# Mutating a minibinder against a 2'-5' RNA ligase family protein

The target is a 2'-5' RNA ligase family protein from Agromyces.

Target sequence: MGYFVVVLPVERMRVGDEFPVGTWPLHLTVIPPFRTPADADEVAAVLADASGEASALPLRLGADAMFGRKHDVPVRLVEDPDGVEMALHVHLLDALVRVAVRPDALDHVGAGHRPHITHQPDARTEEGDELVLRQLALIDMRPPGGGRRVAWVRDLPDA

Starting binder: MIERVRPVPPKSVKKLPKKAPKSAKAGYIVAQRYYDKDTKKYYFLIGTVDSKGNIVNPSLYEILN

Structure prediction before any mutation:
Amino acid sequence: MGYFVVVLPVERMRVGDEFPVGTWPLHLTVIPPFRTPADADEVAAVLADASGEASALPLRLGADAMFGRKHDVPVRLVEDPDGVEMALHVHLLDALVRVAVRPDALDHVGAGHRPHITHQPDARTEEGDELVLRQLALIDMRPPGGGRRVAWVRDLPDA
Amino acid sequence: MIERVRPVPPKSVKKLPKKAPKSAKAGYIVAQRYYDKDTKKYYFLIGTVDSKGNIVNPSLYEILN
């Protein structure tokens, strides 16, 4: 079973970049961690086809919040007043049906999807900051040797 | 063009599709576009398939435009 997540990183990633479990580059998760019988190339092909009309996402950073089952994961909420990130989330979920996706937590997809950036130890965000997220990335959650590895990227052009 | 959507409560639609397509596999997600004759709107329905082929834990989105 492949194990992946789909993200919009704050700073550009490259295929083959690796990072530790506890310290990711800043990112907004579009599709939370999921399992699939597909490999990274098969998932990437679906994402490439589905994201061909996606554009860079201008977003505004909101308040701090605590996520997770124990309310112990600090995050920066992301404002999406035009629903652009929600549309991408739903569109990519629809496309990923073709690779048989089993999410870890179904309540974090669809109606439970709340865009945010999880705080990271060596990077900061501020409420009110404006960002343009310019890349979609597929992260392998179980690369050989441990940690996390960027499996695929796609630049998102300006609208 | 990626279609704009708005999440809506599943109760907004009385005739929500309950059966997954025969190709769907238990434990995996399904997503369906459909038109509801009563509300006269298009929707995305996303959910999981149970062991009996039913769609469970639905999330519903009105397709805008």
């Amino acid at each position: 079973m492949g194990y992946f997540v789909v993200v919009l990183p704050v700073e550009r990633m490259r295929v083959g970049d690796e990072f530790p479990v506890g310290t990711w580059p800043l990112h907004l998760t579009v599709i939370p961690p999921f399992r699939t019988p597909a490999d990274a190339d098969e998932v990437a092909a679906v994402l490439a086809d589905a994201s061909g009309e996606a554009s860079a996402l201008p977003l505004r950073l909101g308040a701090d919040a605590m996520f997770g089952r124990k309310h112990d994961v600090p995050v920066r909420l992301v404002e999406d007043p035009d629903g652009v990130e929600m549309a991408l989330h739903v569109h990519l979920l629809d496309a990923l049906v073709r690779v048989a996706v089993r999410p870890d937590a179904l309540d974090h997809v669809g109606a439970g999807h709340r865009p945010h950036i999880t705080h990271q130890p060596d990077a900061r965000t501020e409420e009110g900051d404006e960002l343009v997220l310019r890349q979609l990335a597929l992260i392998d959650m179980r690369p050989p040797g441990g940690g996390r590895r960027v499996a695929w990227v796609r630049d998102l052009p300006d609208a | 063009m990626i279609e704009r959507v708005r999440p809506v409560p599943p109760k907004s639609v009385k005739k929500l599709p309950k059966k997954a397509p025969k190709s769907a596999k238990a434990g995996y997600i399904v997503a369906q576009r459909y038109y509801d004759k009563d509300t006269k709107k298009y929707y995305f329905l996303i959910g999981t398939v149970d062991s009996k082929g039913n769609i469970v834990n639905p999330s519903l989105y009105e397709i805008l435009n």

The structures and binding effects described here, however plausible, are computed predictions rather than measurements.

## Mutant 1: I2D

Q: Binder I2 rests against target A54, A87 and H91. How does I2D compare with the parent, the best design so far, which here is the starting binder?

A: It is expected to be a much weaker binder and is dropped. Aspartate gives up those contacts and sits near the target's negative E53, so lost hydrophobic packing and charge repulsion probably both contribute.

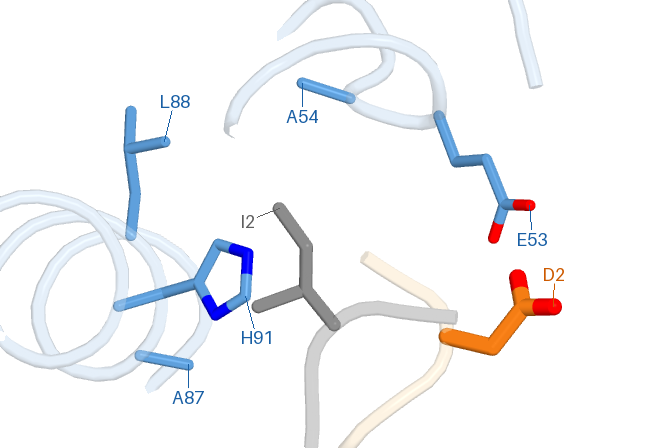
I2D beside target E53, A54, A87, L88 and H91, with the old side chain gray, the new one orange and target residues blue. Here and below, any dashes link polar atoms that lie close in one sampled model; only those that persist from model to model count as bonds in the text.

## Mutant 2: T48A

Q: T48, in the binder's third strand, touches target L106. What does T48A do?

A: The mutation is predicted to strengthen binding and enters the parent. Alanine still reaches L106, while binder V5 gains contact with target A87 and binder P7 with target M86. Removing the branched side chain may let the binder settle more comfortably.

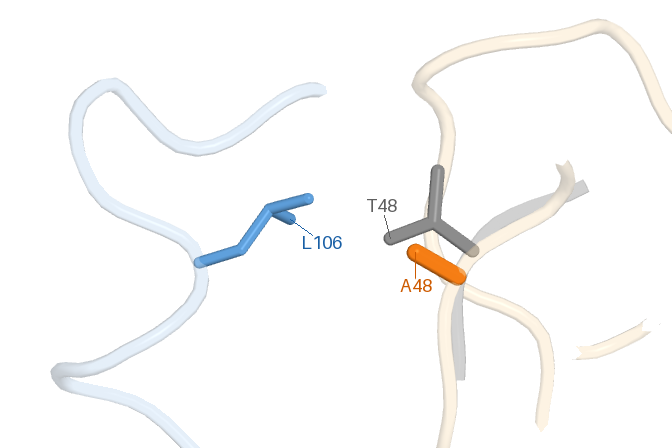
T48A with target L106.

## Mutant 3: I2L

Q: In the new parent, I2 contacts target E53, A54, A87, L88 and H91 and shares a backbone hydrogen bond with E53. How does I2L fare?

A: A stronger binder is expected, so L2 is carried forward. Leucine keeps the hydrogen bond and all the packing except that with A87. Its shape may suit the site better, though the contacts alone do not explain the gain.

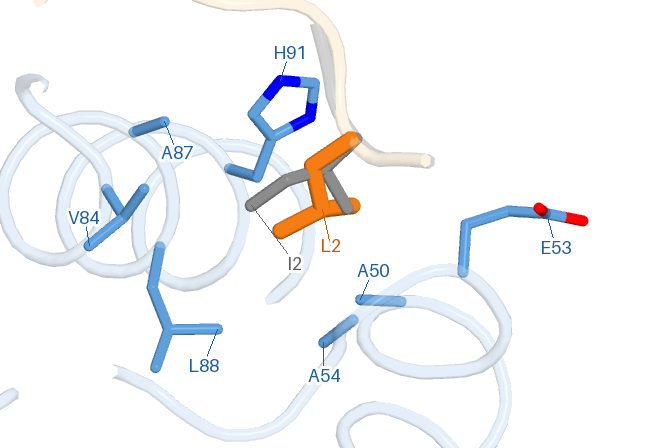
I2L among target E53, A54, A87, L88 and H91.

## Mutant 4: I29L

Q: I29, in the binder's second strand, touches target L93 and P103 and makes a backbone hydrogen bond with V101. What follows from I29L?

A: Predicted binding is about the same, and I29 stays. Leucine retains L93 and the hydrogen bond, trading P103 for packing with V97 and V101. This hydrophobic patch seems to accept either shape.

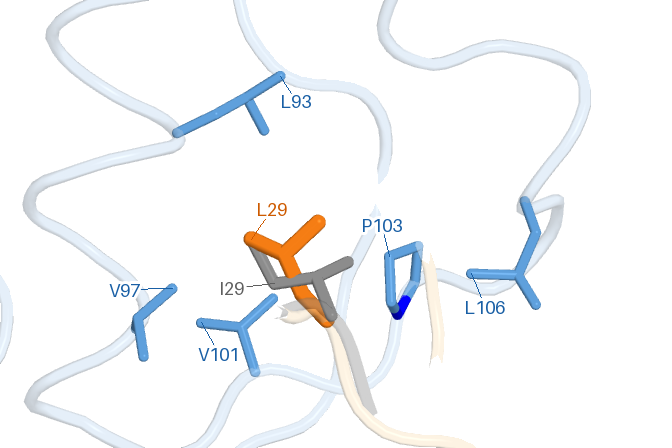
I29L near target L93, V97, V101 and P103.

## Mutant 5: A48N

Q: Binder A48 lies against target L106. What is the effect of A48N?

A: The mutant is expected to bind much like the parent and is not kept. Asparagine also touches L106, suggesting that the site tolerates a modest polar side chain.

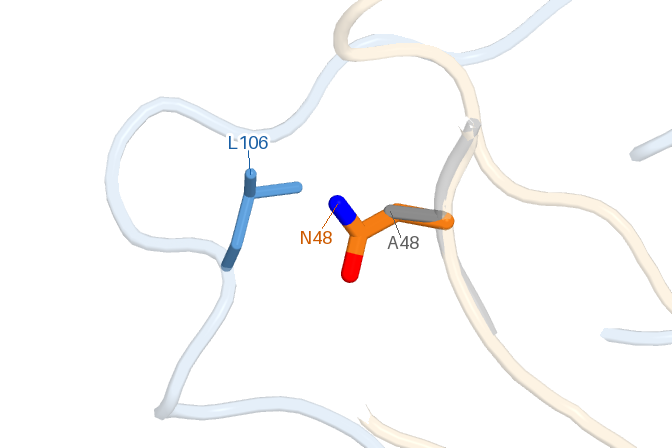
A48N with target L106.

## Mutant 6: A48S

Q: And A48S, which adds a hydroxyl to the alanine facing target L106?

A: Little change in binding is predicted, so alanine remains. Serine maintains the contact, and binder M1 gains a backbone hydrogen bond with target E53. Since serine and asparagine both match alanine, threonine's drawback is probably its branching next to the backbone rather than its polarity.

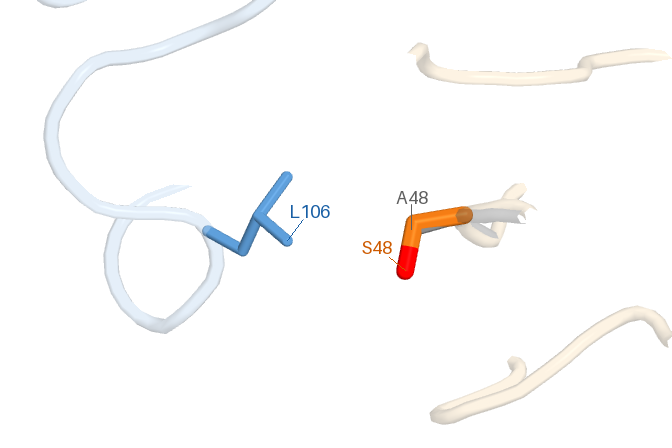
A48S with target L106.

## Mutant 7: A31K

Q: Binder A31, in the second strand, sits against D94 on a target helix. What happens with A31K?

A: It is predicted to diminish binding sharply and is set aside. Lysine forms a salt bridge with D94, but the binder shifts. Binder V56 and N57 reach target D107, while binder L2 loses target E53 and A54. The long side chain probably cannot fit without displacing the binder, a cost the charge pair does not repay.

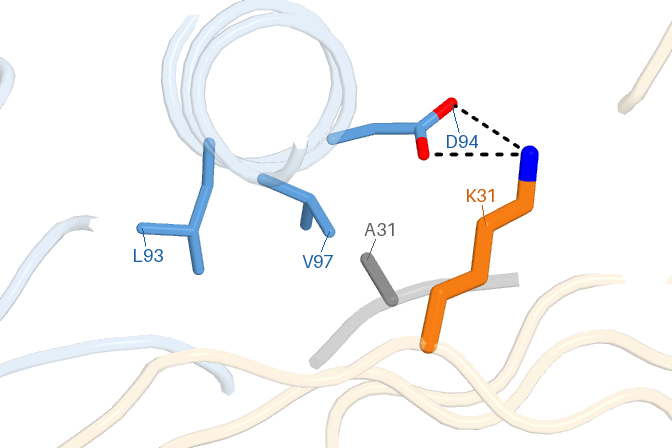
A31K beside target L93, D94 and V97.

## Mutant 8: R4K

Q: Binder R4, in the opening loop, hydrogen-bonds to the backbone of target D82. What comes of R4K?

A: Binding is predicted to hold about level, and the parent keeps R4. Lysine finds no lasting partner on the target, which suggests that arginine's hydrogen bond contributes little.

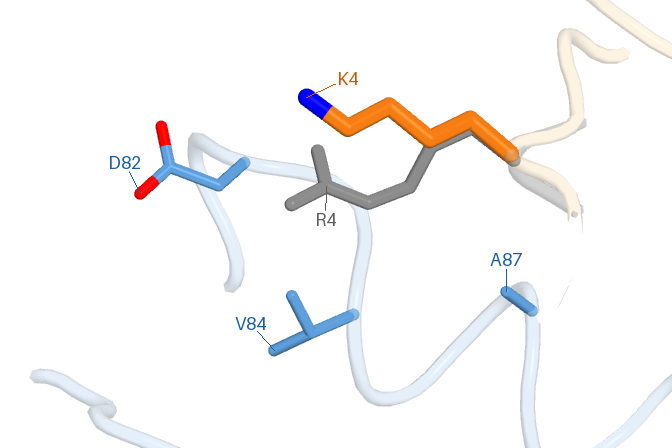
R4K near target D82, V84 and A87.

## Mutant 9: L2Y, Y28L and V30L

Q: Binder L2 contacts target E53, A54, L88 and H91. Binder Y28 lies along target A100, V101 and R102, and binder V30 grazes target V97. How do L2Y, Y28L and V30L fare together?

A: This mutant is expected to be a far weaker binder, and none of its mutations is kept. Y2 gains A87 but loses E53, including the backbone hydrogen bond. L28 loses V101, and L30 remains marginal. The binder's P7 and I29 also lose target M86 and P103, respectively. Packing may loosen at both sites, but no single mutation can be blamed.

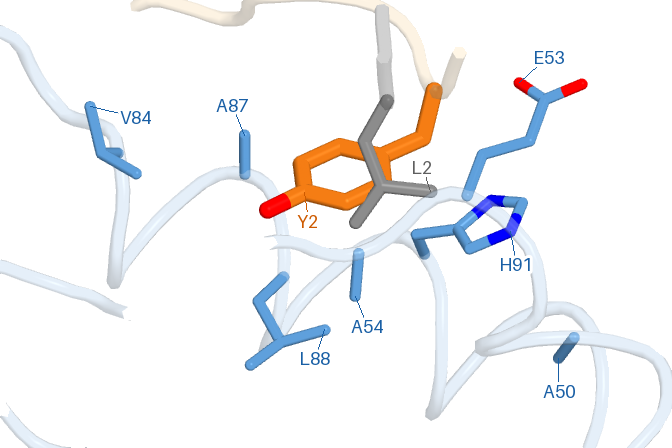
L2Y among target E53, A54, A87, L88 and H91.

## Mutant 10: Y28F, Q32Y and Y34I

Q: In the binder's second strand, Y28 meets target A100, V101 and R102, Q32 only brushes target D94, and Y34 has no consistent contact. What do Y28F, Q32Y and Y34I do together?

A: They are predicted to boost binding, and all three join the parent. The contacts hardly change and so do not explain the gain: F28 keeps the same partners, Y32 brushes D94, and I34 stays uninvolved. The new residues might stabilize the binder's strand, but their contributions cannot be separated.

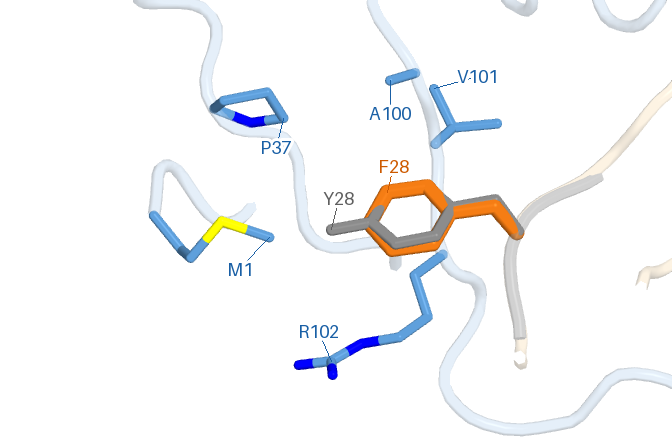
Y28F beside target A100, V101 and R102.

## Mutant 11: I46W

Q: I46, in the binder's third strand, touches V90 and L93 on the target helix. What is the result of I46W?

A: Binding is predicted to weaken greatly, so I46 stays. Tryptophan keeps L93 but loses V90, which binder V5 now touches, and the salt bridge between binder R33 and target D94 disappears. The large ring probably keeps the sheet from seating properly on the helix.

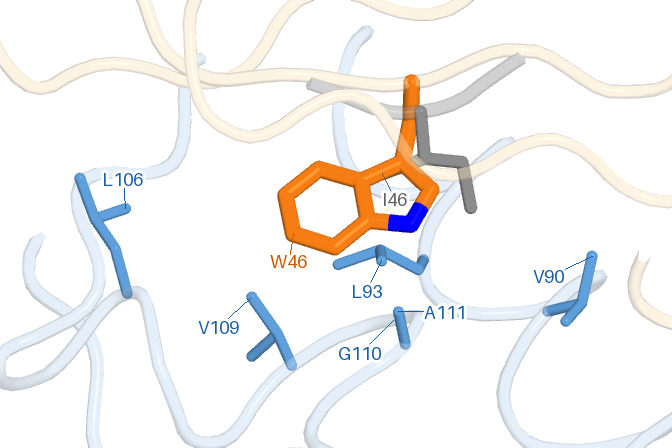
I46W near target V90, L93 and L106.

## Mutant 12: A31Y

Q: Binder A31 contacts target D94. How does A31Y compare with the parent?

A: A much weaker binder is expected, and the mutation is discarded. The mutant cannot be placed reliably on the target, so its contacts are uncertain. Taken with A31K, this suggests there is little room at position 31.

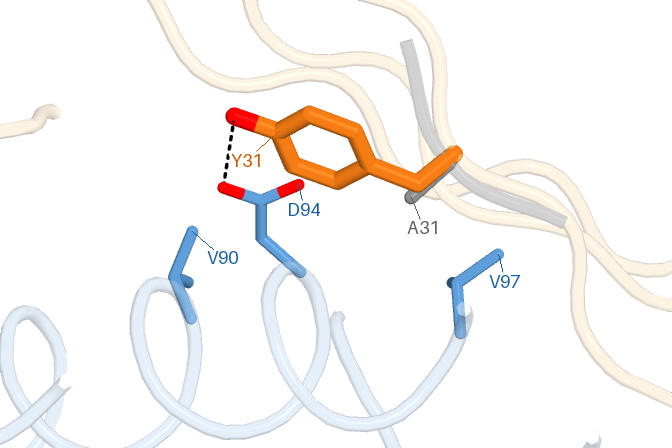
A31Y beside target V90, D94 and V97.

## Mutant 13: M1K

Q: The binder's M1 shares a backbone hydrogen bond with target E53. What does M1K do?

A: It is predicted to leave binding essentially unchanged and is not adopted. K1 still hydrogen-bonds to E53 through its backbone, though binder R33 loses its salt bridge with target D94. The side chain at this terminus seems to matter little.

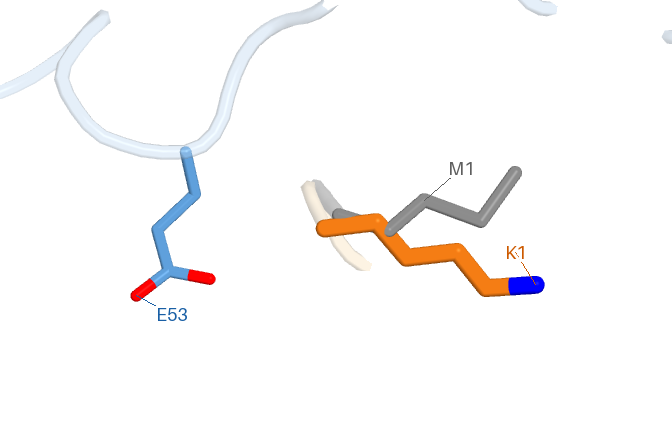
M1K with target E53.

## Mutant 14: I29L

Q: In the current parent, I29 touches target V101 and P103, with a backbone hydrogen bond to V101. How does I29L behave in this background?

A: Again the mutant is expected to bind about as well as the parent, which keeps I29. Leucine preserves the hydrogen bond and contacts L93, V97 and V101, while binder I46 loses target V90. The gains and losses in packing appear to balance.

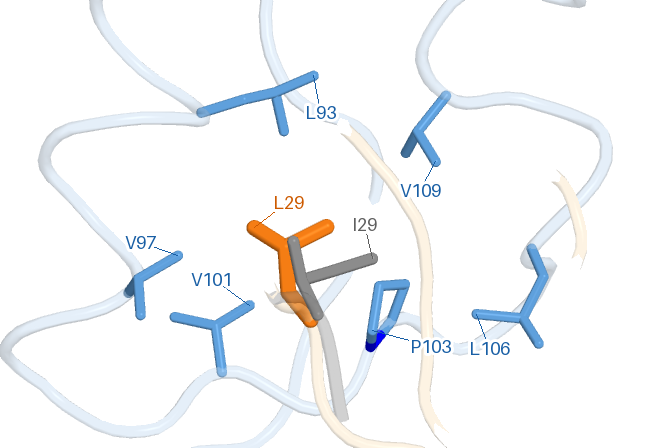
I29L near target L93, V97, V101 and P103.

## Mutant 15: F44E

Q: F44, in the binder's third strand, covers target V90, H91 and D94. What follows from F44E?

A: The mutation is predicted to diminish binding and is left behind. Glutamate still touches V90 and D94 but loses H91 and brings like charges together at D94. Binder E3 also loses target H91, and binder R33 its salt bridge. Repulsion and the missing ring are the likely causes.

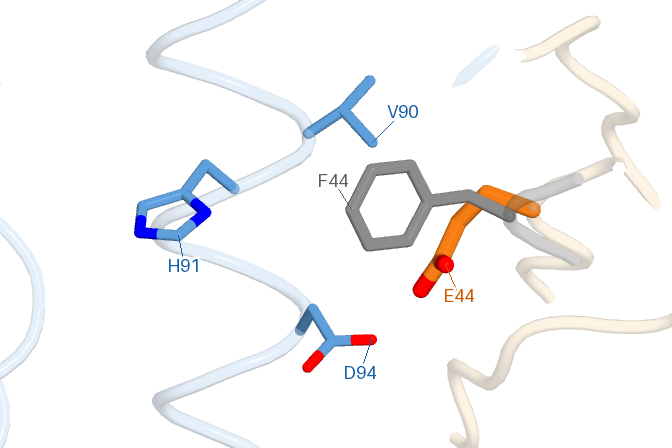
F44E against target V90, H91 and D94.

## Mutant 16: Y32F

Q: Binder Y32 makes only glancing contact with target D94. What is the effect of Y32F?

A: No real difference in binding is predicted, so Y32 remains. Phenylalanine is just as peripheral, and the tyrosine hydroxyl appears dispensable.

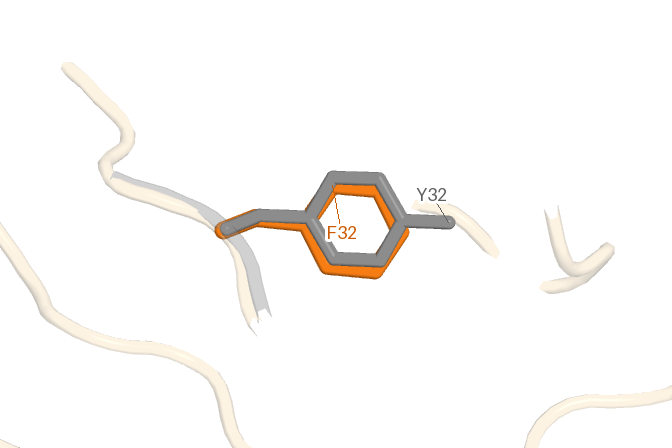
Y32F, with no target residue near enough to be drawn.

## Mutant 17: A26D, I29P and Y32E

Q: Binder A26 grazes target R102, and binder Y32 grazes target D94. Binder I29 touches target V101 and P103 and hydrogen-bonds to the V101 backbone. What happens with A26D, I29P and Y32E combined?

A: The combination is predicted to weaken binding severely, and the parent is retained. D26 has no stable contact, and E32 stays marginal. P29 touches V97, V101, P103 and L106, but the backbone hydrogen bond is gone. Binder A48 also loses target L106. Proline lacks an amide hydrogen and disrupts strands, making it a plausible cause, though its effect is not isolated.

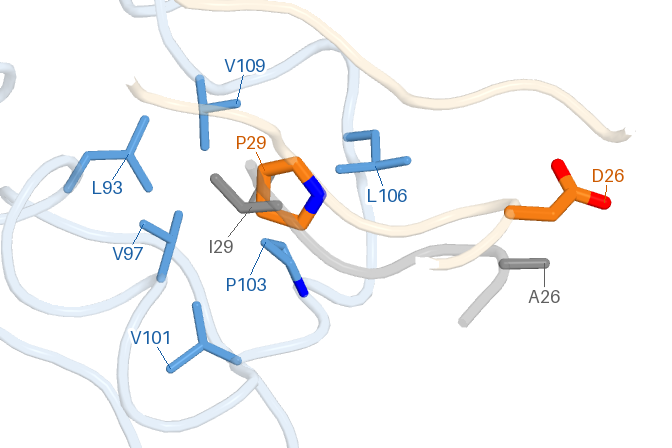
I29P and A26D, with target V97, V101, P103 and L106.

## The best design

Mutant 10 is the best overall. It carries I2L, Y28F, Q32Y, Y34I and T48A, and is expected to be a much stronger binder than the starting design, with a confidently modelled interface.

Final binder: MLERVRPVPPKSVKKLPKKAPKSAKAGFIVAYRIYDKDTKKYYFLIGAVDSKGNIVNPSLYEILN

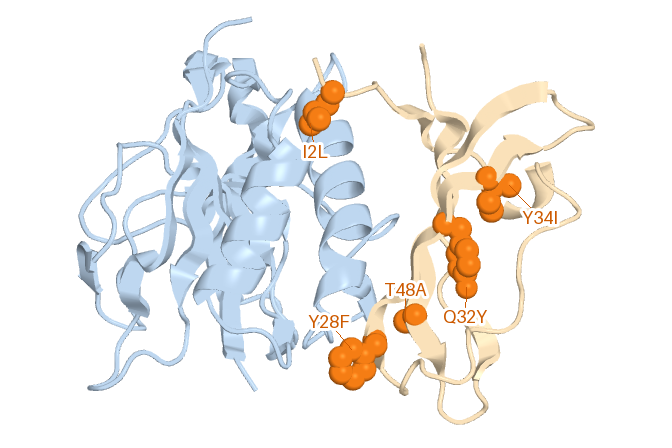
The final complex, with the target pale blue, the binder pale orange and side chains that differ from the start as orange spheres.

## What this target wants from a binder

The predictions favor hydrophobic side chains of well-matched size. Binder position 2 does best with leucine, beside target E53, A54, L88 and H91. Against the target helix bearing V90, L93 and D94, they favor the binder's small A31, medium-sized I46 and aromatic F44.

Along the target loop from A100 to P103, the best design has F28, with isoleucine or leucine serving equally at 29, where the backbone bonds to target V101. Facing target L106, alanine, serine or asparagine at 48 is preferred to threonine. Binder V5, P7, S59 and Y61 also contact the target but are never mutated, so their preferences are unknown. Positions 1, 4 and 32 tolerate M1K, R4K and Y32F.

The predictions argue against acidic residues at binder positions 2 and 44, near target E53 and D94, and against bulk at 31 and 46, even when it brings a salt bridge. Proline at 29 is also suspect, though it appears only alongside other mutations.